# Reading mutations in a nanobody against an Alistipes helix-turn-helix regulator

Target sequence: MRDAELFARIEYLMQTEGVYRQNDLTIERLAERLDTNRTYISRAINQQAGKTFSSYVNSYRIDEAVRRLSDVDDDTPLKALAQTLGYNHLQTFYTSFQSAIGMPPSKYREKLLKLHREHQL

Starting nanobody (VHH): EVQLVESGGGVVQPGGSLRLSCVASRIAFRYTIMAWYRQTPGNQRDWLATITISGRTKYADSVKGRFTVSRDNAKNTVYLQMNSLRPEDTALYYCRDETLDYWGQGTLVTVSS

In silico complex, binder last:
């Protein structure tokens, strides 16, 4: 019960304030913001989303990356996109994206452009 | 590894309905474009329907109005609702992950009087 209430507050910060975009976000900084501790944050995320803190934050970053990369009118360079999403290094973005999606973000963008041209998707 | 498993095929009379399912094994399903195809012996696979990551759909003229593609990302499943079936709809039906280029093994639909 407390885990669900805390998780809702965490979700609010992610969805409304976009705190996942902060390159210096840590579980400690989130705990300070919510007047709690890292153990409670970690448990709430694990209980409610089945993820570690790191995976949870990356899921938000990857979700926005997919939206931006699938927008045929958005040609933001991958390095700039990674920085906007809160990645300190381009390679971390590539590794996280490939782990989540199954292909590099550059290939994903190319693939979606091709499908758009072929099927007006 | 991505695995796509179709089900729901069977024998149905003309005018009947079937609902096909395709369950994907990867958790990233919500980020993929999914499609349905069908194949008769000796022919190439014919595209039927596509559903995008945002839920937009597109259909081949031959099935428009009769077939509906949908997805349930919580279940990693894409569906093909097939209504008003005709003998010419008899085929092996495949789902495809258009983003990662994976095919299922197919489910047989037979429409016969």
């Amino acid at each position: 019960m407390r885990d669900a209430e805390l998780f809702a507050r965490i979700e609010y910060l992610m969805q409304t304030e976009g705190v996942y975009r902060q390159n210096d976000l840590t579980i400690e900084r989130l705990a300070e913001r919510l007047d709690t501790n890292r153990t409670y944050i970690s448990r709430a995320i694990n209980q409610q989303a089945g993820k570690t803190f790191s995976s949870y934050v990356n899921s938000y970053r990857i979700d926005e990356a997919v939206r931006r990369l699938s927008d045929v009118d958005d040609d933001t360079p991958l390095k700039a996109l990674a920085q906007t999403l809160g990645y300190n290094h381009l390679q971390t973005f590539y590794t996280s994206f490939q782990s989540a999606i199954g292909m590099p973000p550059s290939k994903y963008r190319e693939k979606l452009l091709k499908l758009h041209r072929e099927h007006q998707l | 590894e991505v695995q796509l498993v179709e089900s729901g095929g069977g024998v149905v009379q003309p005018g009947g309905s079937l609902r096909l399912s395709c369950v994907a094994s990867r958790i990233a399903f919500r980020y993929t474009i999914m499609a349905w195809y069908r194949q008769t012996p000796g022919n190439q696979r014919d595209w039927l329907a596509t559903i995008t990551i945002s839920g937009r759909t597109k259909y081949a003229d031959s099935v428009k109005g009769r077939f509906t593609v949908s997805r349930d990302n919580a279940k990693n499943t894409v569906y093909l609702q097939m209504n008003s079936l005709r003998p010419e709809d008899t085929a092996l039906y495949y789902c495809r992950d258009e983003t990662l280029d994976y095919w299922g093994q197919g489910t047989l639909v037979t429409v016969s009087s």

The target is a helix-turn-helix transcriptional regulator from Alistipes, possibly just one domain of it. Every structure and binding outcome here comes from computation, not from experiment. Residues are numbered sequentially along each chain, with no antibody numbering scheme.

The site is mostly helical, spanning target residues Ser59 to Ser70 and Ala100 to Leu115, with His119 and Leu121 in the tail beyond. In the starting nanobody's CDR1, Arg30 forms a salt bridge with target Asp63, Tyr31 lies against target Ile62, Asp63, Val66 and Ile101, and Ile33 meets target Leu112 and Leu115. CDR2 faces the tail. CDR3 touches target Tyr108 and Leu115, and its Asp101 pairs with target Lys111.

## Design 1

What does Ile33Asn in CDR1 do to the starting nanobody?

Result: The score is essentially unchanged, and the starting design stays. Ile33 rests against target Leu112 and Leu115, whereas the polar Asn only grazes them. Losing that hydrophobic contact costs little, which suggests that isoleucine offers little net benefit here.

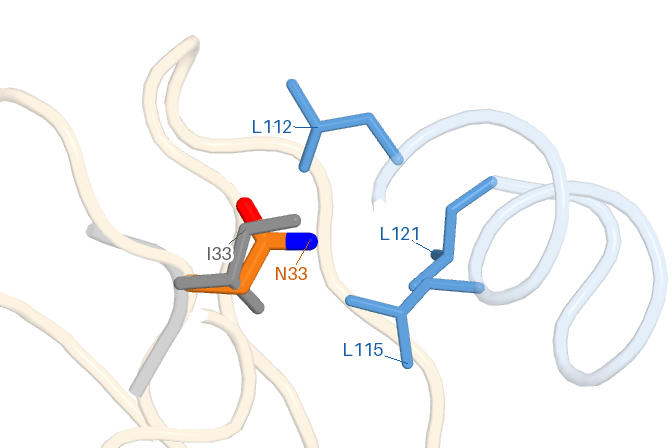
Ile33Asn beside target Leu112, Leu115 and Leu121, with the old side chain in gray, the new one in orange and target residues in blue. Each close-up shows one of several predicted models, with close polar atoms joined by dashes; a bond that most other predictions lack is treated as absent in the text.

## Design 2

How does Ile53Leu in CDR2 fare?

Result: It is predicted to improve binding and becomes the best design so far. Ile53 makes glancing contact with target Val66, Ser70 and Tyr108. Leu keeps these and also brushes target Leu112. Moving the branch farther from the backbone may suit this largely hydrophobic surface, though the change in contacts is small.

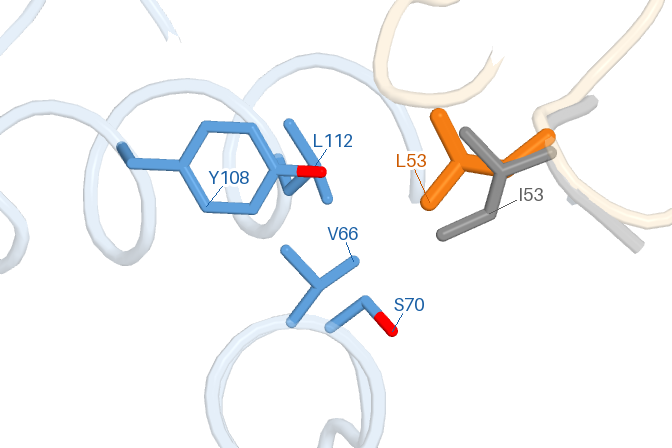
Ile53Leu with target Val66, Ser70, Tyr108 and Leu112.

## Design 3

What follows from Asp101Ser in CDR3?

Result: This design is inferior by the score and is set aside. The salt bridge from Asp101 to target Lys111 gives way to a hydrogen bond from neutral Ser. Binder Leu100 also loses contact with target Met103, while binder Tyr31 gains contact with target Ile62. The missing charge pair is the likeliest cost.

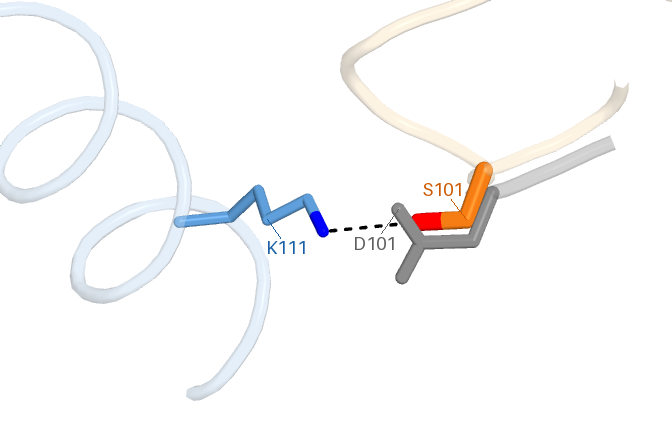
Asp101Ser next to target Lys111.

## Design 4

What happens when Ile33Tyr in CDR1 is combined with Thr99Glu in CDR3?

Result: The pair is predicted to impair binding severely, and both mutations are dropped. Beforehand, Ile33 touches target Leu115 and Thr99 touches target Tyr108. Afterward, the nanobody cannot be placed reliably on the target. A bulky ring may crowd the first spot, or a charge may be unwelcome at the second, but the two effects cannot be separated.

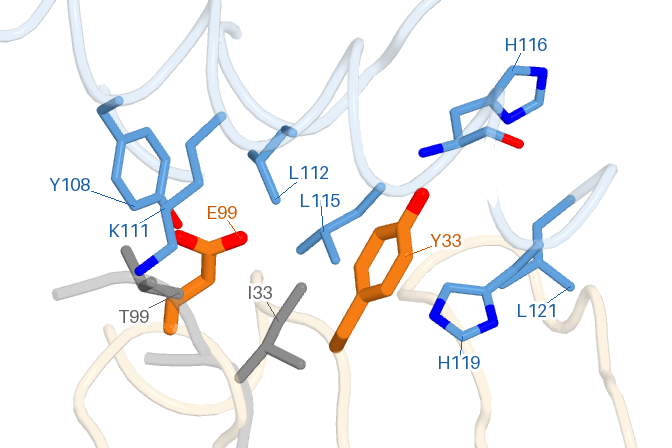
Thr99Glu and Ile33Tyr with target Tyr108, Lys111, Leu112, Leu115, His116, His119 and Leu121.

## Design 5

How do Tyr31Ala in CDR1 and Thr99Ile in CDR3 perform together?

Result: They are inferior by the score, so neither is kept. Ala31 retains contact with target Val66 and Ile101 and a hydrogen bond from its backbone to target Tyr108. It loses Tyr31's hydrogen bond and packing with target Asp63. Ile99 still touches target Tyr108 and adds Met103, which binder Leu100 gives up.

Elsewhere, binder Tyr37 and Thr50 gain hydrogen bonds to target Gln120, and binder Leu53 settles against target Val66. These gains apparently fail to offset the losses, though neither mutation can be blamed alone.

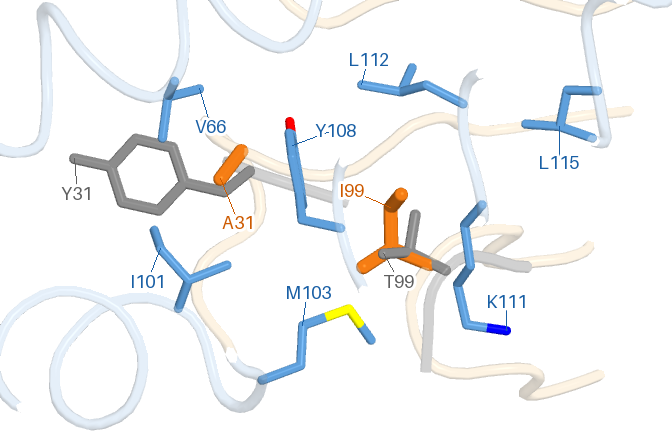
Tyr31Ala and Thr99Ile among target Val66, Ile101, Met103, Tyr108, Lys111, Leu112 and Leu115.

## Design 6

What is the effect of Arg30Gln in CDR1 with Thr50His in CDR2?

Result: Predicted binding is greatly impaired, and the pair is discarded. Neutral Gln30 loses the salt bridge to target Asp63 and finds no lasting partner. Binder Tyr31 also loses its hydrogen bond to that aspartate, although it gains contact with target Ile62. His50 lies more fully against target His119 and Leu121 than Thr did. The losses at Asp63 are a plausible cause, but His50 may contribute.

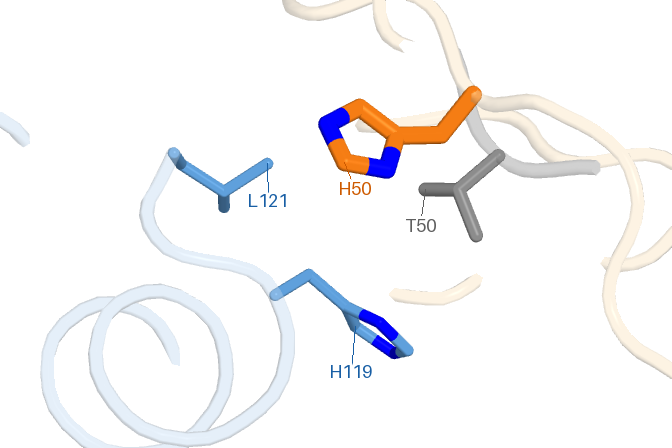
Thr50His with target His119 and Leu121.

## Design 7

Where does Lys58Thr in CDR2 leave the nanobody?

Result: It scores about level with the best design so far, so Lys58 stays. The long lysine skims target His119, Gln120 and Leu121. The shorter Thr sits against Leu121 alone, and binder Arg56 gains a hydrogen bond to that residue's backbone. One set of tail contacts seems about as useful as the other.

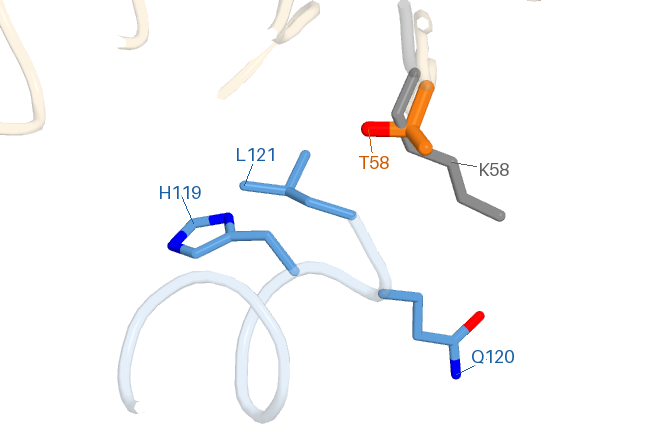
Lys58Thr near target His119, Gln120 and Leu121.

## Design 8

What comes of Tyr31Leu in CDR1 together with Thr50Asn in CDR2?

Result: The design is far inferior by the score and is not carried forward. No dependable model of the complex emerges, so the new contacts are unknown. Leu has no hydroxyl to replace Tyr31's hydrogen bond with target Asp63, while Thr50 has only light contact with target His119 and Leu121 to lose. Position 31 is therefore the stronger suspect, though it is not isolated.

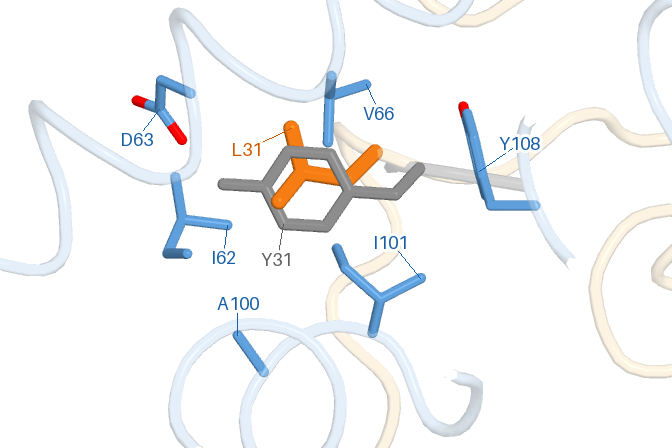
Tyr31Leu with target Ile62, Asp63, Val66, Ala100, Ile101 and Tyr108.

## Design 9

How does the nanobody respond to Tyr31Phe in CDR1 plus Thr99Arg in CDR3?

Result: A large impairment of binding is predicted, and both are dropped. Phe31 still lies against target Asp63, Val66 and Ile101, but the hydrogen bonds to target Asp63 and Tyr108 disappear. Arg99 touches target Tyr108 as Thr did, and binder Thr50 gains a hydrogen bond to the backbone of target Gln120. The lost bonds may matter, as may a new positive charge in the vicinity of target Lys111.

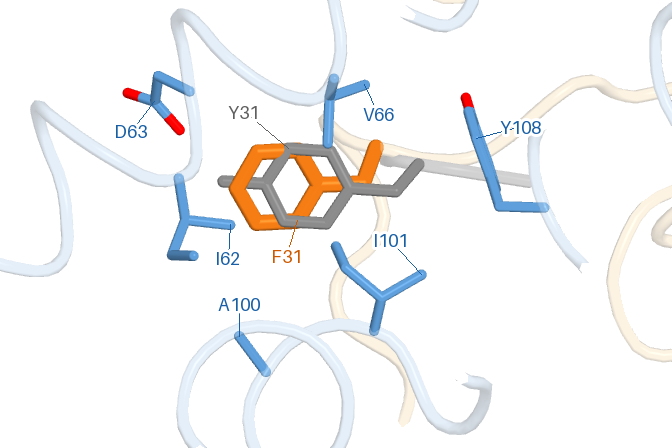
Tyr31Phe with target Ile62, Asp63, Val66, Ala100, Ile101 and Tyr108.

## Design 10

What does Asp101Glu in CDR3 do?

Result: Predicted binding hardly moves, and Asp101 is retained. The longer Glu preserves the salt bridge with target Lys111 and also rests against it. Binder Leu100 loses target Met103, as in design 3, but this time without a penalty. The comparison suggests that negative charge matters more here than exact length.

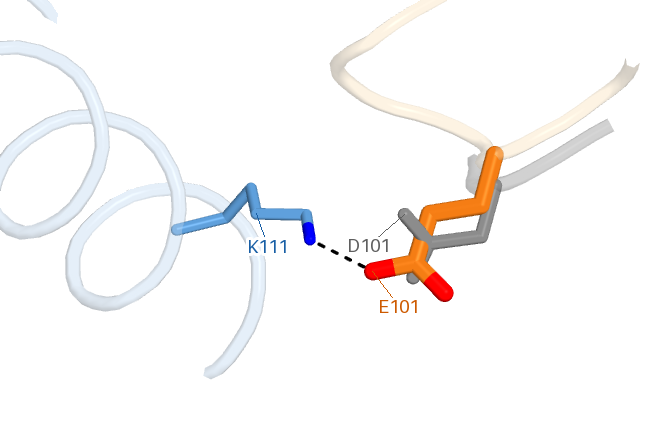
Asp101Glu next to target Lys111.

## Design 11

What about Asp101Tyr at the same CDR3 position?

Result: This mutation is predicted to impair binding greatly and is discarded. The nanobody no longer has a reliable modelled position on the target. Tyr cannot replace Asp's salt bridge with target Lys111, and since it fares worse than the equally neutral Ser, its bulk probably adds to the cost.

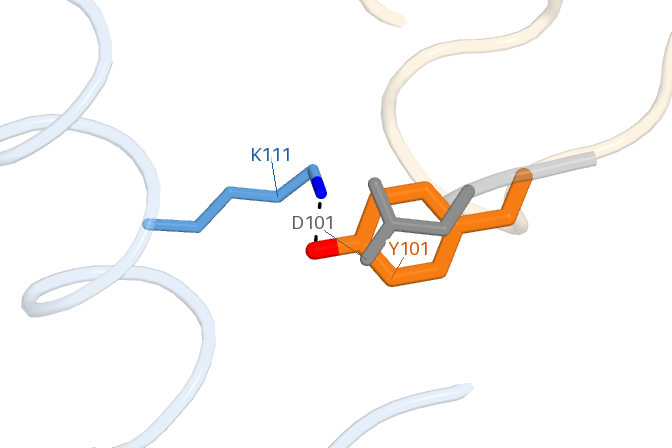
Asp101Tyr next to target Lys111.

## Design 12

How does Ile33Val in CDR1 turn out?

Result: Superior by the score, it joins Leu53 in the best design so far. Both Ile and Val touch target Leu115, so the contacts do not explain the gain. Given the neutral outcome for Asn, one reading is that a smaller side chain fits more easily and does best when it remains hydrophobic.

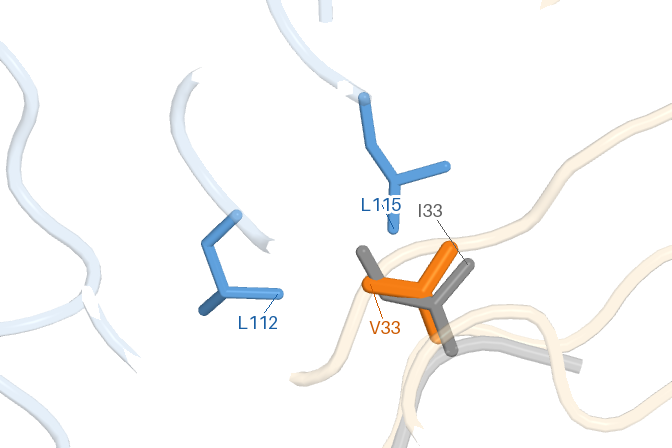
Ile33Val with target Leu112 and Leu115.

## Design 13

What do Thr32Val in CDR1 and Thr52Ser in CDR2 do together?

Result: They are predicted to improve binding, and both enter the best design so far. Position 32 has no persistent target contact as Thr or Val, and position 52 touches target Leu121 as either Thr or Ser. The contacts offer no explanation. An effect on loop shape is possible, and neither mutation can take the credit alone.

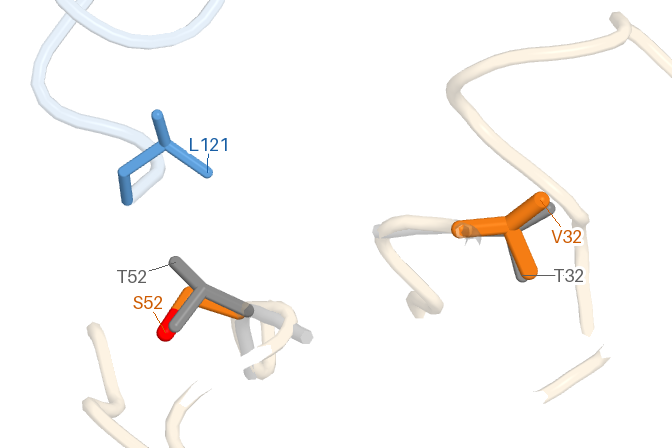
Thr52Ser and Thr32Val with target Leu121.

## Design 14

What is the outcome of Tyr31Arg in CDR1?

Result: It is far inferior by the score, and Tyr31 stays. Arg replaces the hydrogen bond to target Asp63 with a salt bridge, keeps contact with target Val66 and Ile101, and preserves its backbone bond to target Tyr108. It no longer lies against Asp63, however. A flexible, charged chain probably fills this partly hydrophobic spot less well than a flat ring, and binder Arg30 already supplies a charge partner for the aspartate.

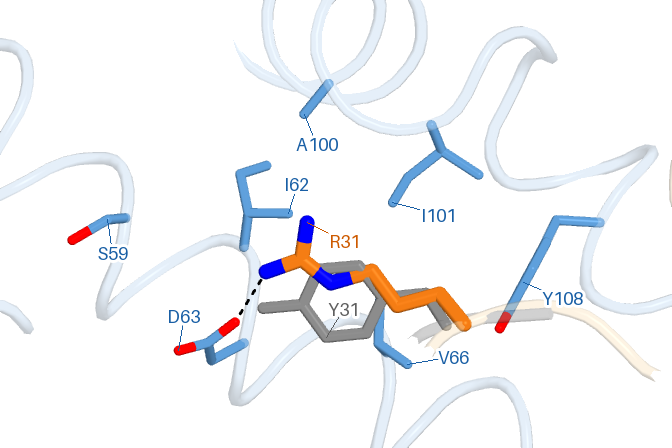
Tyr31Arg with target Ser59, Ile62, Asp63, Val66, Ala100, Ile101 and Tyr108.

## Design 15

How does Arg30Tyr in CDR1 compare with the best design so far?

Result: Binding is predicted to be sharply impaired, so Arg30 stays. Tyr30 loses the salt bridge to target Asp63 and holds no consistent contact with the target. Binder Tyr31 again loses its hydrogen bond to Asp63, as in design 6. With only one mutation this time, the outcome suggests that Arg30 both pairs with the aspartate and helps align its neighbor.

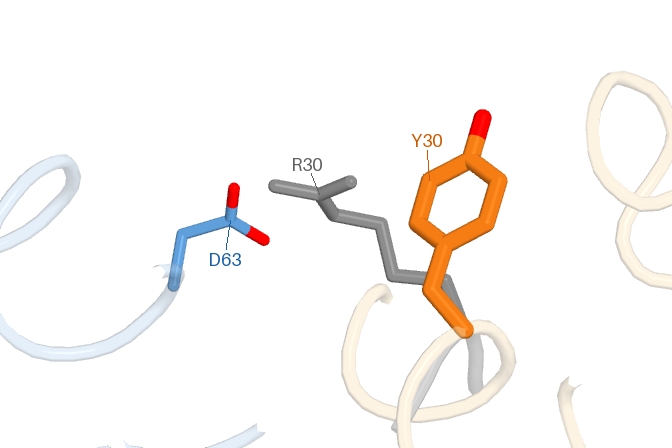
Arg30Tyr near target Asp63.

## Design 16

What does Tyr31Phe in CDR1 do by itself?

Result: The design is inferior by the score, and the mutation is not kept. Phe retains contact with target Val66 and Ile101 and its backbone bond to target Tyr108, but loses both the hydrogen bond and the packing with target Asp63. The hydroxyl thus appears to matter along with the ring. The milder drop than in design 9 hints that Thr99Arg carries its own cost, although the two designs have different parents.

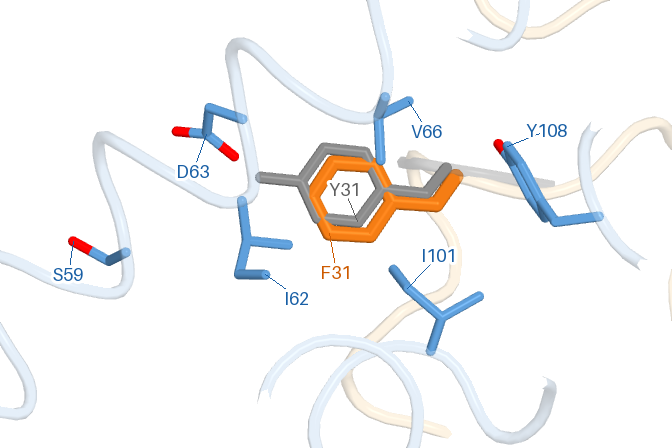
Tyr31Phe with target Ser59, Ile62, Asp63, Val66, Ile101 and Tyr108.

## The best design and what the target wants

Design 13 is the best overall, carrying Thr32Val, Ile33Val, Thr52Ser and Ile53Leu. It is far superior to the starting nanobody by the score, and its interface is predicted with confidence.

Final sequence: EVQLVESGGGVVQPGGSLRLSCVASRIAFRYVVMAWYRQTPGNQRDWLATISLSGRTKYADSVKGRFTVSRDNAKNTVYLQMNSLRPEDTALYYCRDETLDYWGQGTLVTVSS

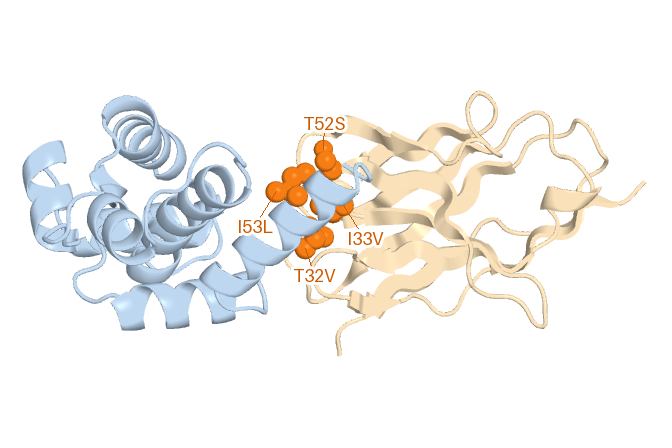
The whole final complex, with the target in pale blue, the binder in pale orange and the side chains that differ from the start as orange spheres.

The predictions favor three anchors on the binder. Arg30 supplies a positive charge for target Asp63. Tyr31 offers that same aspartate a hydroxyl while laying its ring against target Val66 and Ile101. Position 101 needs an acid, either Asp or Glu, for target Lys111.

Around these anchors, the predictions favor modest hydrophobic side chains: Val33 against target Leu115 and Leu53 against target Leu112. Val32 and Ser52 are favored as a pair, and position 58 accepts Lys or Thr. In the final model, binder Ala28, Glu98, Thr99 and Leu100 add contacts with target Ile101, Leu115, Tyr108 and Met103, respectively.

The predictions argue against removing the charge at binder position 30 or 101, or replacing Tyr31, even with Phe or with an Arg that forms a salt bridge. Tyr at 33 and substitutions for Thr50 or Thr99 also call for caution, although they appear only in paired mutations.